Mutating a minibinder against a histidine phosphatase family protein

The target was a histidine phosphatase family protein from a Chitinophagaceae bacterium.

Target sequence: MKYAISFCFCLMLLGVKAQTTTIILLRHAEKDTTQQTAMMKANPPLTAAGELRASKLLTVLKAYRPDIIYSTNFTRTKATVTPLAQKFNKEIQLYDAKDLVKFAAELEAQKGKTMVVAGHSNTTPALVNLLIKQTKYKDLPDSIYNKFWIVTITNGVATEQVVEY

Starting binder: MSAEEKRRSRRLYLELQDQNERLYREYLRARRRGDEGAARELRRELDRLDRRFERVLRKNLDLIDEFALDDASEREFARSMRERLRRQ

Co-folded model of the target and the binder:
């Protein structure tokens, strides 16, 4: 009787500490700036180089199994994560880049999950700052497509790393 | 413009984006296989979609803010587009 009660207490404590949330955040790949129509300038597709970069994520992120794949509703952001979404048979979930505070809270609530988030040169570093609760990262330079963040959250403590690819 | 009219305008904007994505993929395929007749026809369809897009933007200039997210060139394009559509 005494040992059974102690065993249950220890299991409850271990269960509370088991979960790590992993969030991989990236800007869309290279966009095609040569388009002439208003619609294609507003919502450009990827270049051929951008399509190759999107496919490269399959190799670069081979250690991860995404539970959820998020994107803003633009051609370039959806296309960047389409190879991953196809590989893992996930439907891309859309988020609103105009309310990043709400979205950061949604990501934090997905305890123990691995999530991939495609965004933009300004919104992606802003979202990282919200998750780490610091104003550490600025907008990406317009020419930089080859970086992503990995944010891990365990027991409410967030750490991040920047990866080039 | 009422809240309902803004929602309808935004739905049409999103529908035009989806059509443009599909037609542009078909256009690129036609170009890669050297089918100049198909490529010209698809180019005309894309241009028709673009005119519809500009009409939607003219009725709801606030939509322009939704695509100025990424860099200075997008922000400058949005500013220039707003000025041009206001004058027409």
């Amino acid at each position: 009787m005494k040992y059974a009660i102690s065993f249950c207490f220890c299991l409850m404590l271990l269960g509370v500490k088991a979960q790590t949330t992993t969030i991989i955040l990236l800007r869309h790949a290279e966009k095609d700036t040569t388009q002439q129509t208003a619609m294609m300038k507003a919502n450009p597709p990827l270049t051929a180089a951008g399509e190759l970069r999107a496919s490269k994520l399959l190799t670069v992120l081979k250690a991860y199994r995404p539970d959820i794949i998020y994107s803003t509703n633009f051609t370039r952001t959806k296309a960047t994560v389409t190879p991953l979404a196809q590989k893992f048979n996930k439907e891309i979930q859309l988020y609103d880049a105009k309310d990043l505070v709400k979205f950061a809270a949604e990501l934090e609530a997905q305890k123990g999950k691995t999530m991939v988030v495609a965004g933009h040169s300004n919104t992606t570093p802003a979202l990282v700052n919200l998750l780490i609760k610091q104003t550490k990262y600025k907008d990406l330079p317009d020419s930089i497509y080859n970086k992503f963040w990995i944010v891990t959250i365990t027991n409410g403590v967030a750490t991040e790393q920047v990866v080039e690819y | 413009m009422s809240a309902e009219e803004k929602r309808r305008s935004r739905r049409l904007y999103l529908e035009l984006q989806d059509q443009n994505e599909r037609l542009y993929r078909e256009y690129l395929r036609a170009r890669r296989r050297g089918d100049e007749g198909a490529a010209r026809e698809l180019r005309r369809e894309l241009d028709r979609l673009d005119r519809r897009f500009e009409r939607v933007l003219r009725k709801n200039l606030d939509l322009i803010d939704e695509f100025a997210l990424d860099d200075a060139s997008e922000r400058e394009f949005a500013r220039s587009m707003r000025e041009r559509l206001r004058r027409q």

All structures, and all verdicts on whether binding rose, fell or held, were computed rather than measured.

1. Q17->N + E21->Y + D50->W + L69->K was expected to weaken the complex greatly relative to the template, meaning the best binder so far, here the starting one. The mutant could not be placed reliably. Binder E21 had formed a salt bridge with target K78, and binder L69 had rested against target F74 and H120, so both charge pairing and nonpolar packing may have suffered.

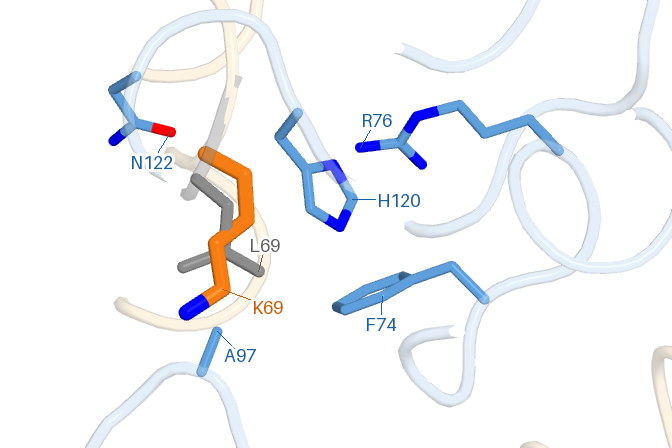
Binder L69->K near target F74, H120 and N122, with the old side chain gray, the new one orange and target residues blue. Throughout, dashed lines are the polar contacts of just the one model drawn; the discussion ignores those that don't recur across predictions.

2. The Y24->H + D70->S + D71->Y + A72->E mutant was predicted to bind far less tightly than the template. The binder's loop aspartates, D70 and D71, had between them paired with target R27, K31 and R76. Serine hydrogen-bonded to R76, but those salt bridges vanished, suggesting that this basic pocket needed a negative charge.

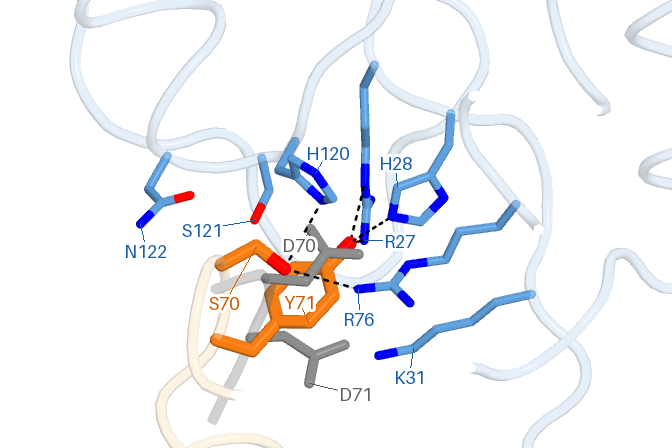
Binder D70->S + D71->Y near target R27, K31 and R76.

3. D50->N + F53->H + E66->W + S73->M rendered the modelled binder far less potent, with no dependable placement. Possible causes included putting polar histidine where binder F53 had touched target A38 and M39, and removing the charge that paired binder E66 with target K98.

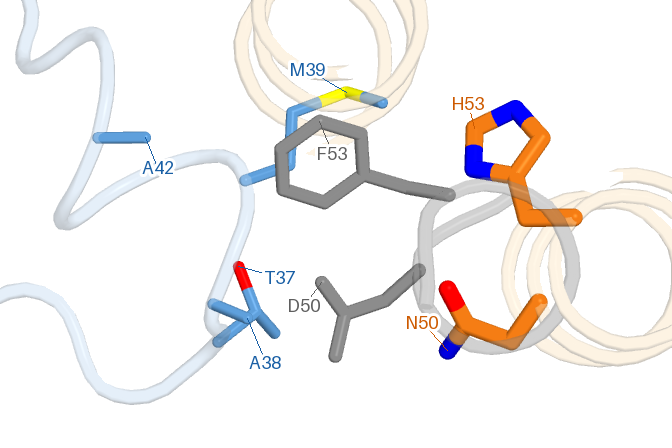
Binder D50->N + F53->H, overlaid on the template's pose, near target T37, A38 and M39.

4. In a word, the prediction for D50->N + D71->T was neutral, and the template stayed. Like aspartate, binder N50 hydrogen-bonded to the backbone of target A38 and M39, a job that evidently needed no charge. Binder T71 gave up salt bridges to target R27 and K31, perhaps offset by relief of the repulsion from target D142.

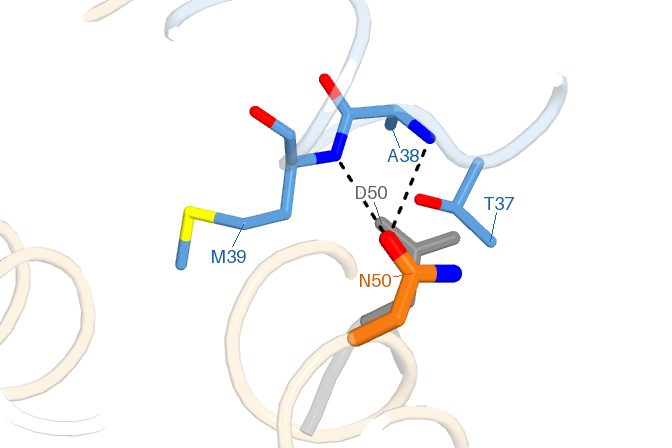
Binder D50->N beside target T37, A38 and M39.

5. L14->K + D50->F + F53->S + E74->A was flagged for a large predicted affinity loss, and its bound position was uncertain. Phenylalanine could not supply the side-chain hydrogen bonds of binder D50, serine offered little of binder F53's packing surface, and alanine could not replace binder E74's salt bridges to target K31 and R76.

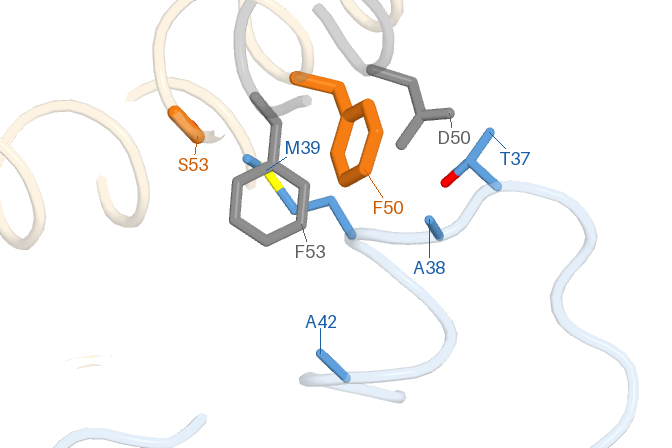
Binder D50->F + F53->S near target T37, A38, M39 and A42.

6. The D50->N + F53->W + D70->E + D71->T mutant was compared with the template, and its computed binding was better, so it became the new template. In the binder's second helix, the larger W53 reached target A42 as well as A38 and M39. Binder E70 kept the salt bridges to target R27 and R76 and added a hydrogen bond to target H120. Since the other two mutations had been neutral together, the gain probably involved W53, E70 or both.

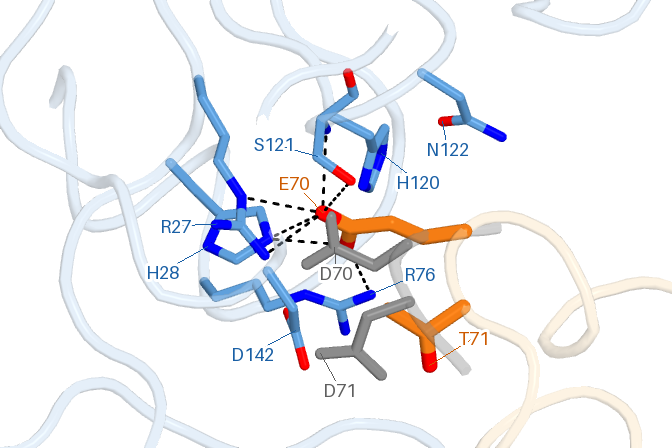
Binder D70->E + D71->T among target R27, R76, H120 and D142.

7. D65->E + L69->E was expected to weaken the complex. Binder L69 had lain against target F74, A97 and H120, whereas glutamate found no lasting partner, and neighboring binder E70 lost hydrogen bonds to target H120 and N122. A charge probably suited this partly nonpolar patch poorly, despite a new bond from the backbone of binder E65 to target K98.

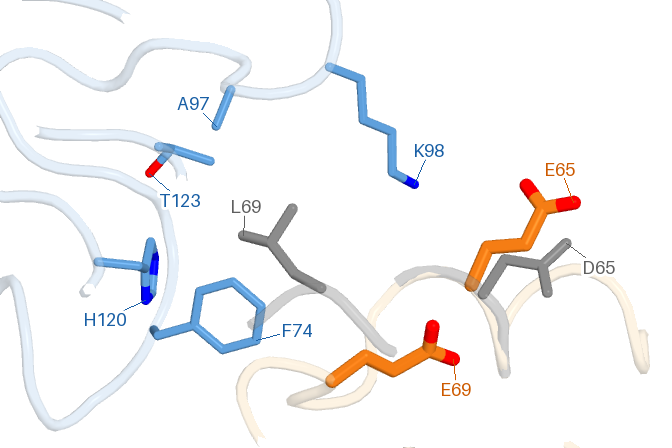
Binder D65->E + L69->E near target F74, A97, K98 and H120.

8. The L49->I + E54->D + F77->Q + R84->G mutant was predicted to bind far less tightly. F77, in the binder's fourth helix, had covered target A38, K41 and A42, while glutamine only grazed K41. Binder D54 took over binder N50's hydrogen bonds to the target backbone, and binder W53 lost contact with target A38, suggesting a disturbed grip on this target helix.

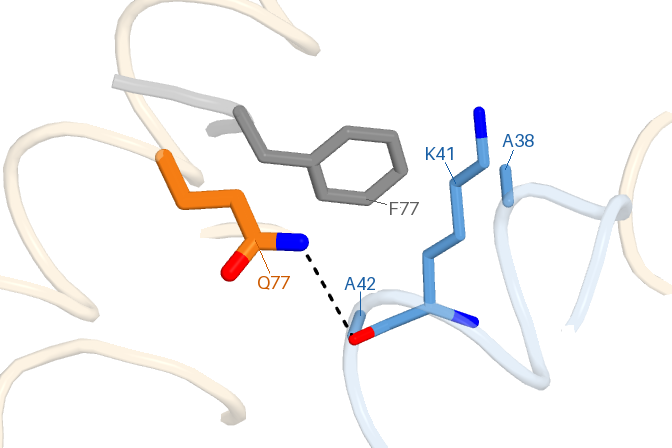
Binder F77->Q beside target A38, K41 and A42.

9. Q17->L + N50->Q + E74->Y + F77->P rendered the binder far less potent in the prediction, and no trustworthy complex emerged. Leucine could not reproduce binder Q17's hydrogen bonds to target N43 and N73. Tyrosine removed binder E74's charge, and proline, which lacks a backbone amide hydrogen, may have distorted the fourth helix.

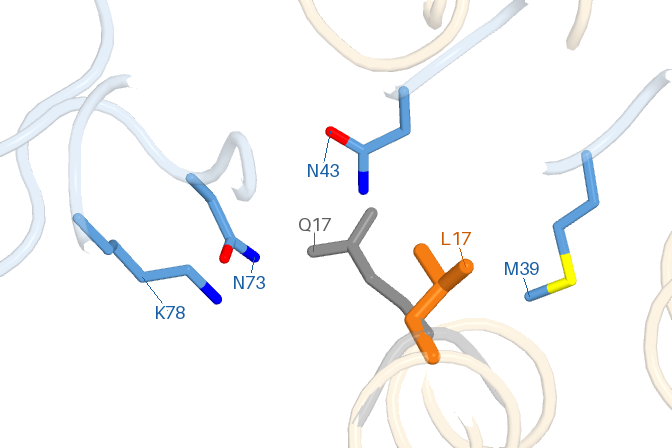
Binder Q17->L, overlaid on the template's pose, near target M39, N43 and N73.

10. Summed up briefly, the prediction for Q17->S + N50->M + W53->M + E74->D was much worse. Without a reliable arrangement, only the old contacts offered clues. Methionine had neither the amide with which binder N50 held the target backbone nor the broad ring that binder W53 laid over target A38, M39 and A42.

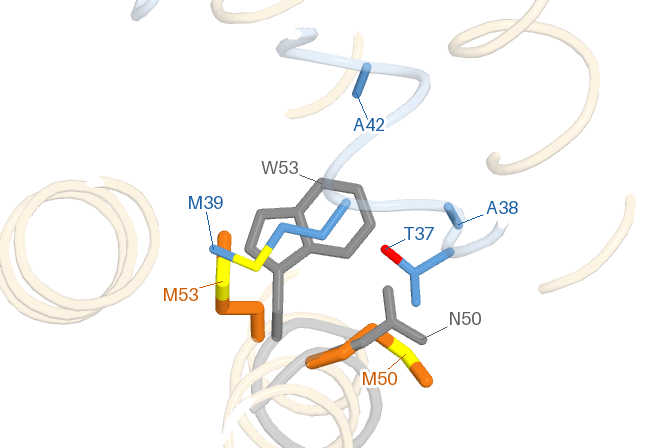
Binder N50->M + W53->M, overlaid on the template's pose, near target A38, M39 and A42.

11. E21->S + D47->N + E70->H + F77->I drew a flag for a large computed drop in affinity. Binder H70 lost glutamate's whole network with target R27, H28, R76, H120 and S121. That seemed a likely cause, but binder I77 also only brushed target K41 and A42, and binder S21 lacked the salt bridge to target K78.

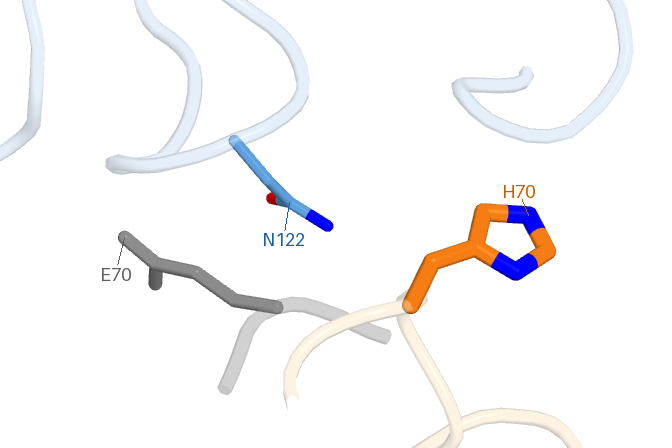
Binder E70->H near target N122, with the template overlaid on the mutant's pose.

12. The L16->W + N20->V + L49->K + E66->I mutant was assessed against the template, and its predicted binding was far worse, with no convincing placement. Binder N20 had pressed against target M39, with binder L16 and L49 at its fringe. Added bulk or charge around that methionine may have been disruptive, though the contacts did not settle this.

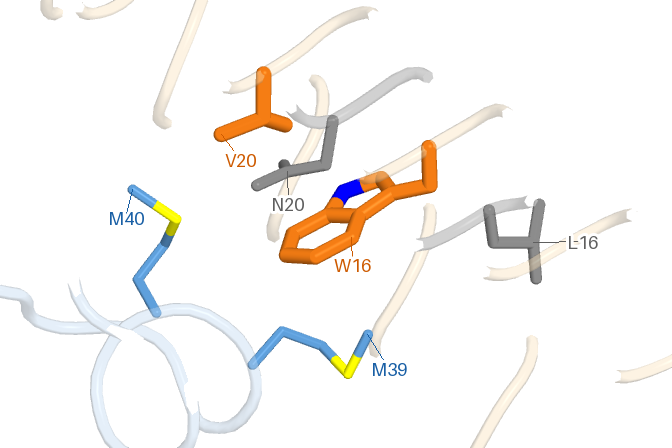
Binder L16->W + N20->V beside target M39 and M40.

13. L14->E + Q17->T + E21->H + L69->M was expected to weaken the complex. Binder M69 preserved much of leucine's packing, against target F74 and H120. The loss may instead have arisen in the binder's first helix, where T17 no longer hydrogen-bonded to target N43 and N73, and H21 gave up the polar links to target T75 and K78.

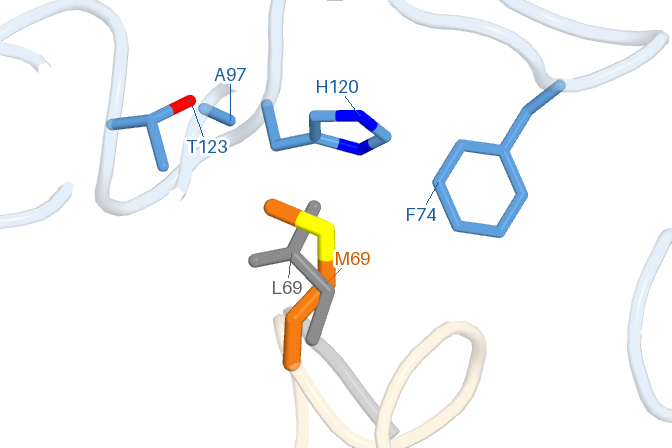
Binder L69->M near target F74, A97 and H120.

14. The L46->M + R52->E + A68->I + L69->F mutant was predicted to bind more tightly and became the template. The binder's loop redistributed its work: I68 took over packing against target F74 and H120 and hydrogen-bonded through its backbone to target R76, while F69 settled against target A42. Binder M46 also reached target M40, whereas binder E52 made no lasting contact. Broader nonpolar coverage plausibly helped, although no single mutation could be credited.

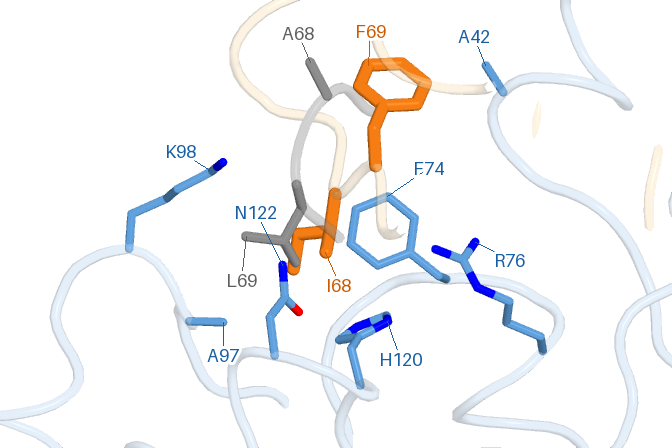
Binder A68->I + L69->F among target A42, F74, R76 and H120.

15. L16->V + Q17->I + R43->M + E70->M rendered the modelled binder far less potent. Binder V16 and I17 met target M39 much as their predecessors had, and binder R43 had been peripheral. Binder M70 leaned on target F74 and H120 but could not pair with target R27, K31 and R76, making the missing carboxylate the likeliest explanation.

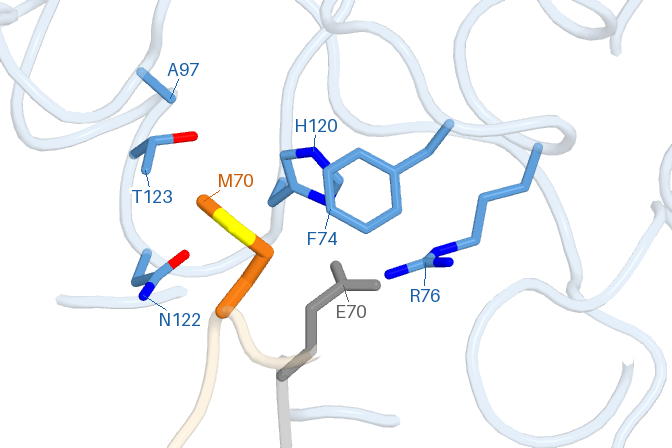
Binder E70->M near target F74, R76 and H120, with the template overlaid on the mutant's pose.

16. In a word, the prediction for R43->N + E70->F was worse. Binder F70 merely skimmed target N122, leaving the basic pocket without glutamate's salt bridges and hydrogen bonds. Because binder R43 had hardly met the target, this again pointed to position 70. The contacts did not explain why the loss was milder than in the preceding mutant.

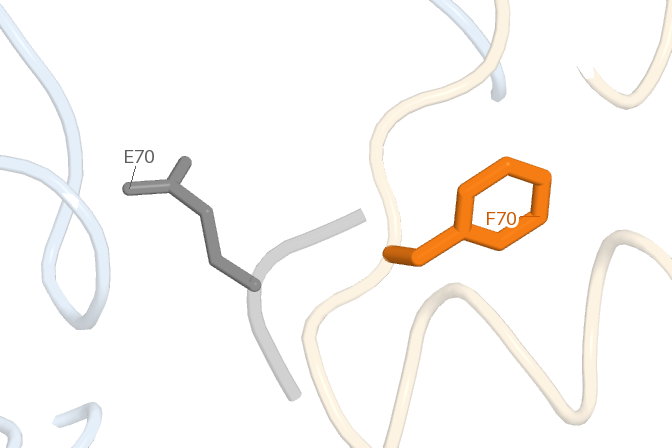
Binder E70->F, with the template overlaid on the mutant's pose.

17. K6->T + E21->D was flagged for a predicted affinity gain and became the template. Binder position 6 had no lasting target contact before or after. The shorter binder D21 kept its hydrogen bond and packing with target T75 but lost the salt bridge to target K78, while binder Q17 gained contact with target N43. These changes did not clearly explain the improvement.

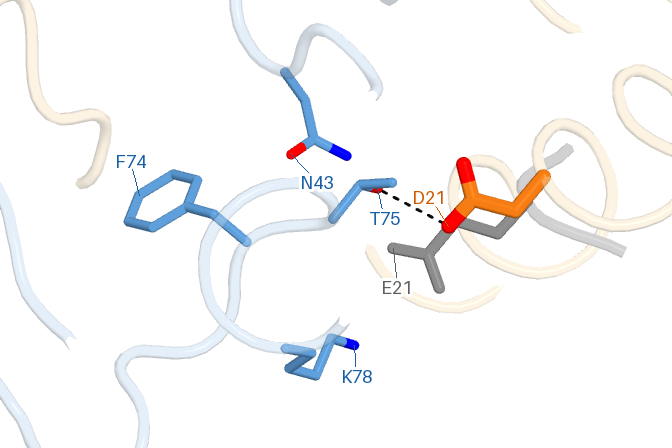
Binder E21->D near target N43, T75 and K78.

This last template was the best design overall, predicted to bind far better than the start. It carried K6->T + E21->D + L46->M + D50->N + R52->E + F53->W + A68->I + L69->F + D70->E + D71->T.

Final binder: MSAEETRRSRRLYLELQDQNDRLYREYLRARRRGDEGAARELRREMDRLNREWERVLRKNLDLIDEFIFETASEREFARSMRERLRRQ

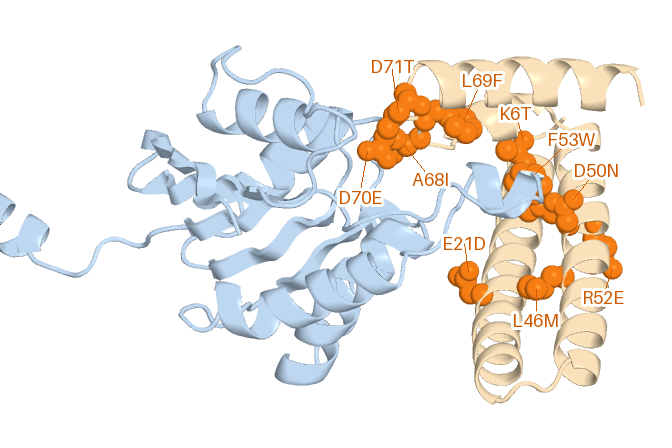
The final complex, with the target pale blue, the binder pale orange and side chains that differ from the start as orange spheres.

The predictions favored an acidic side chain at binder position 70, glutamate in the best design, to engage target R27, H28, K31, R76 and S121. Binder E74 supplied another charge beside that pocket, while the charge at binder 71 was dispensable. Around target residues 37 to 42, they favored asparagine or aspartate at binder 50 for hydrogen bonds to the target backbone, with aromatic packing from binder W53, F77 and Y24. Nonpolar binder residues at 67 to 69 covered target A42, F74 and H120, and an acid at binder 21 held target T75.

The predictions disfavored mutants that removed the acid at binder 70, enlarged residue 50, put a charge at 69, or swapped the large rings at 53 and 77 for smaller or polar side chains. Since every mutant combined mutations, these preferences remained inferences from recurring patterns.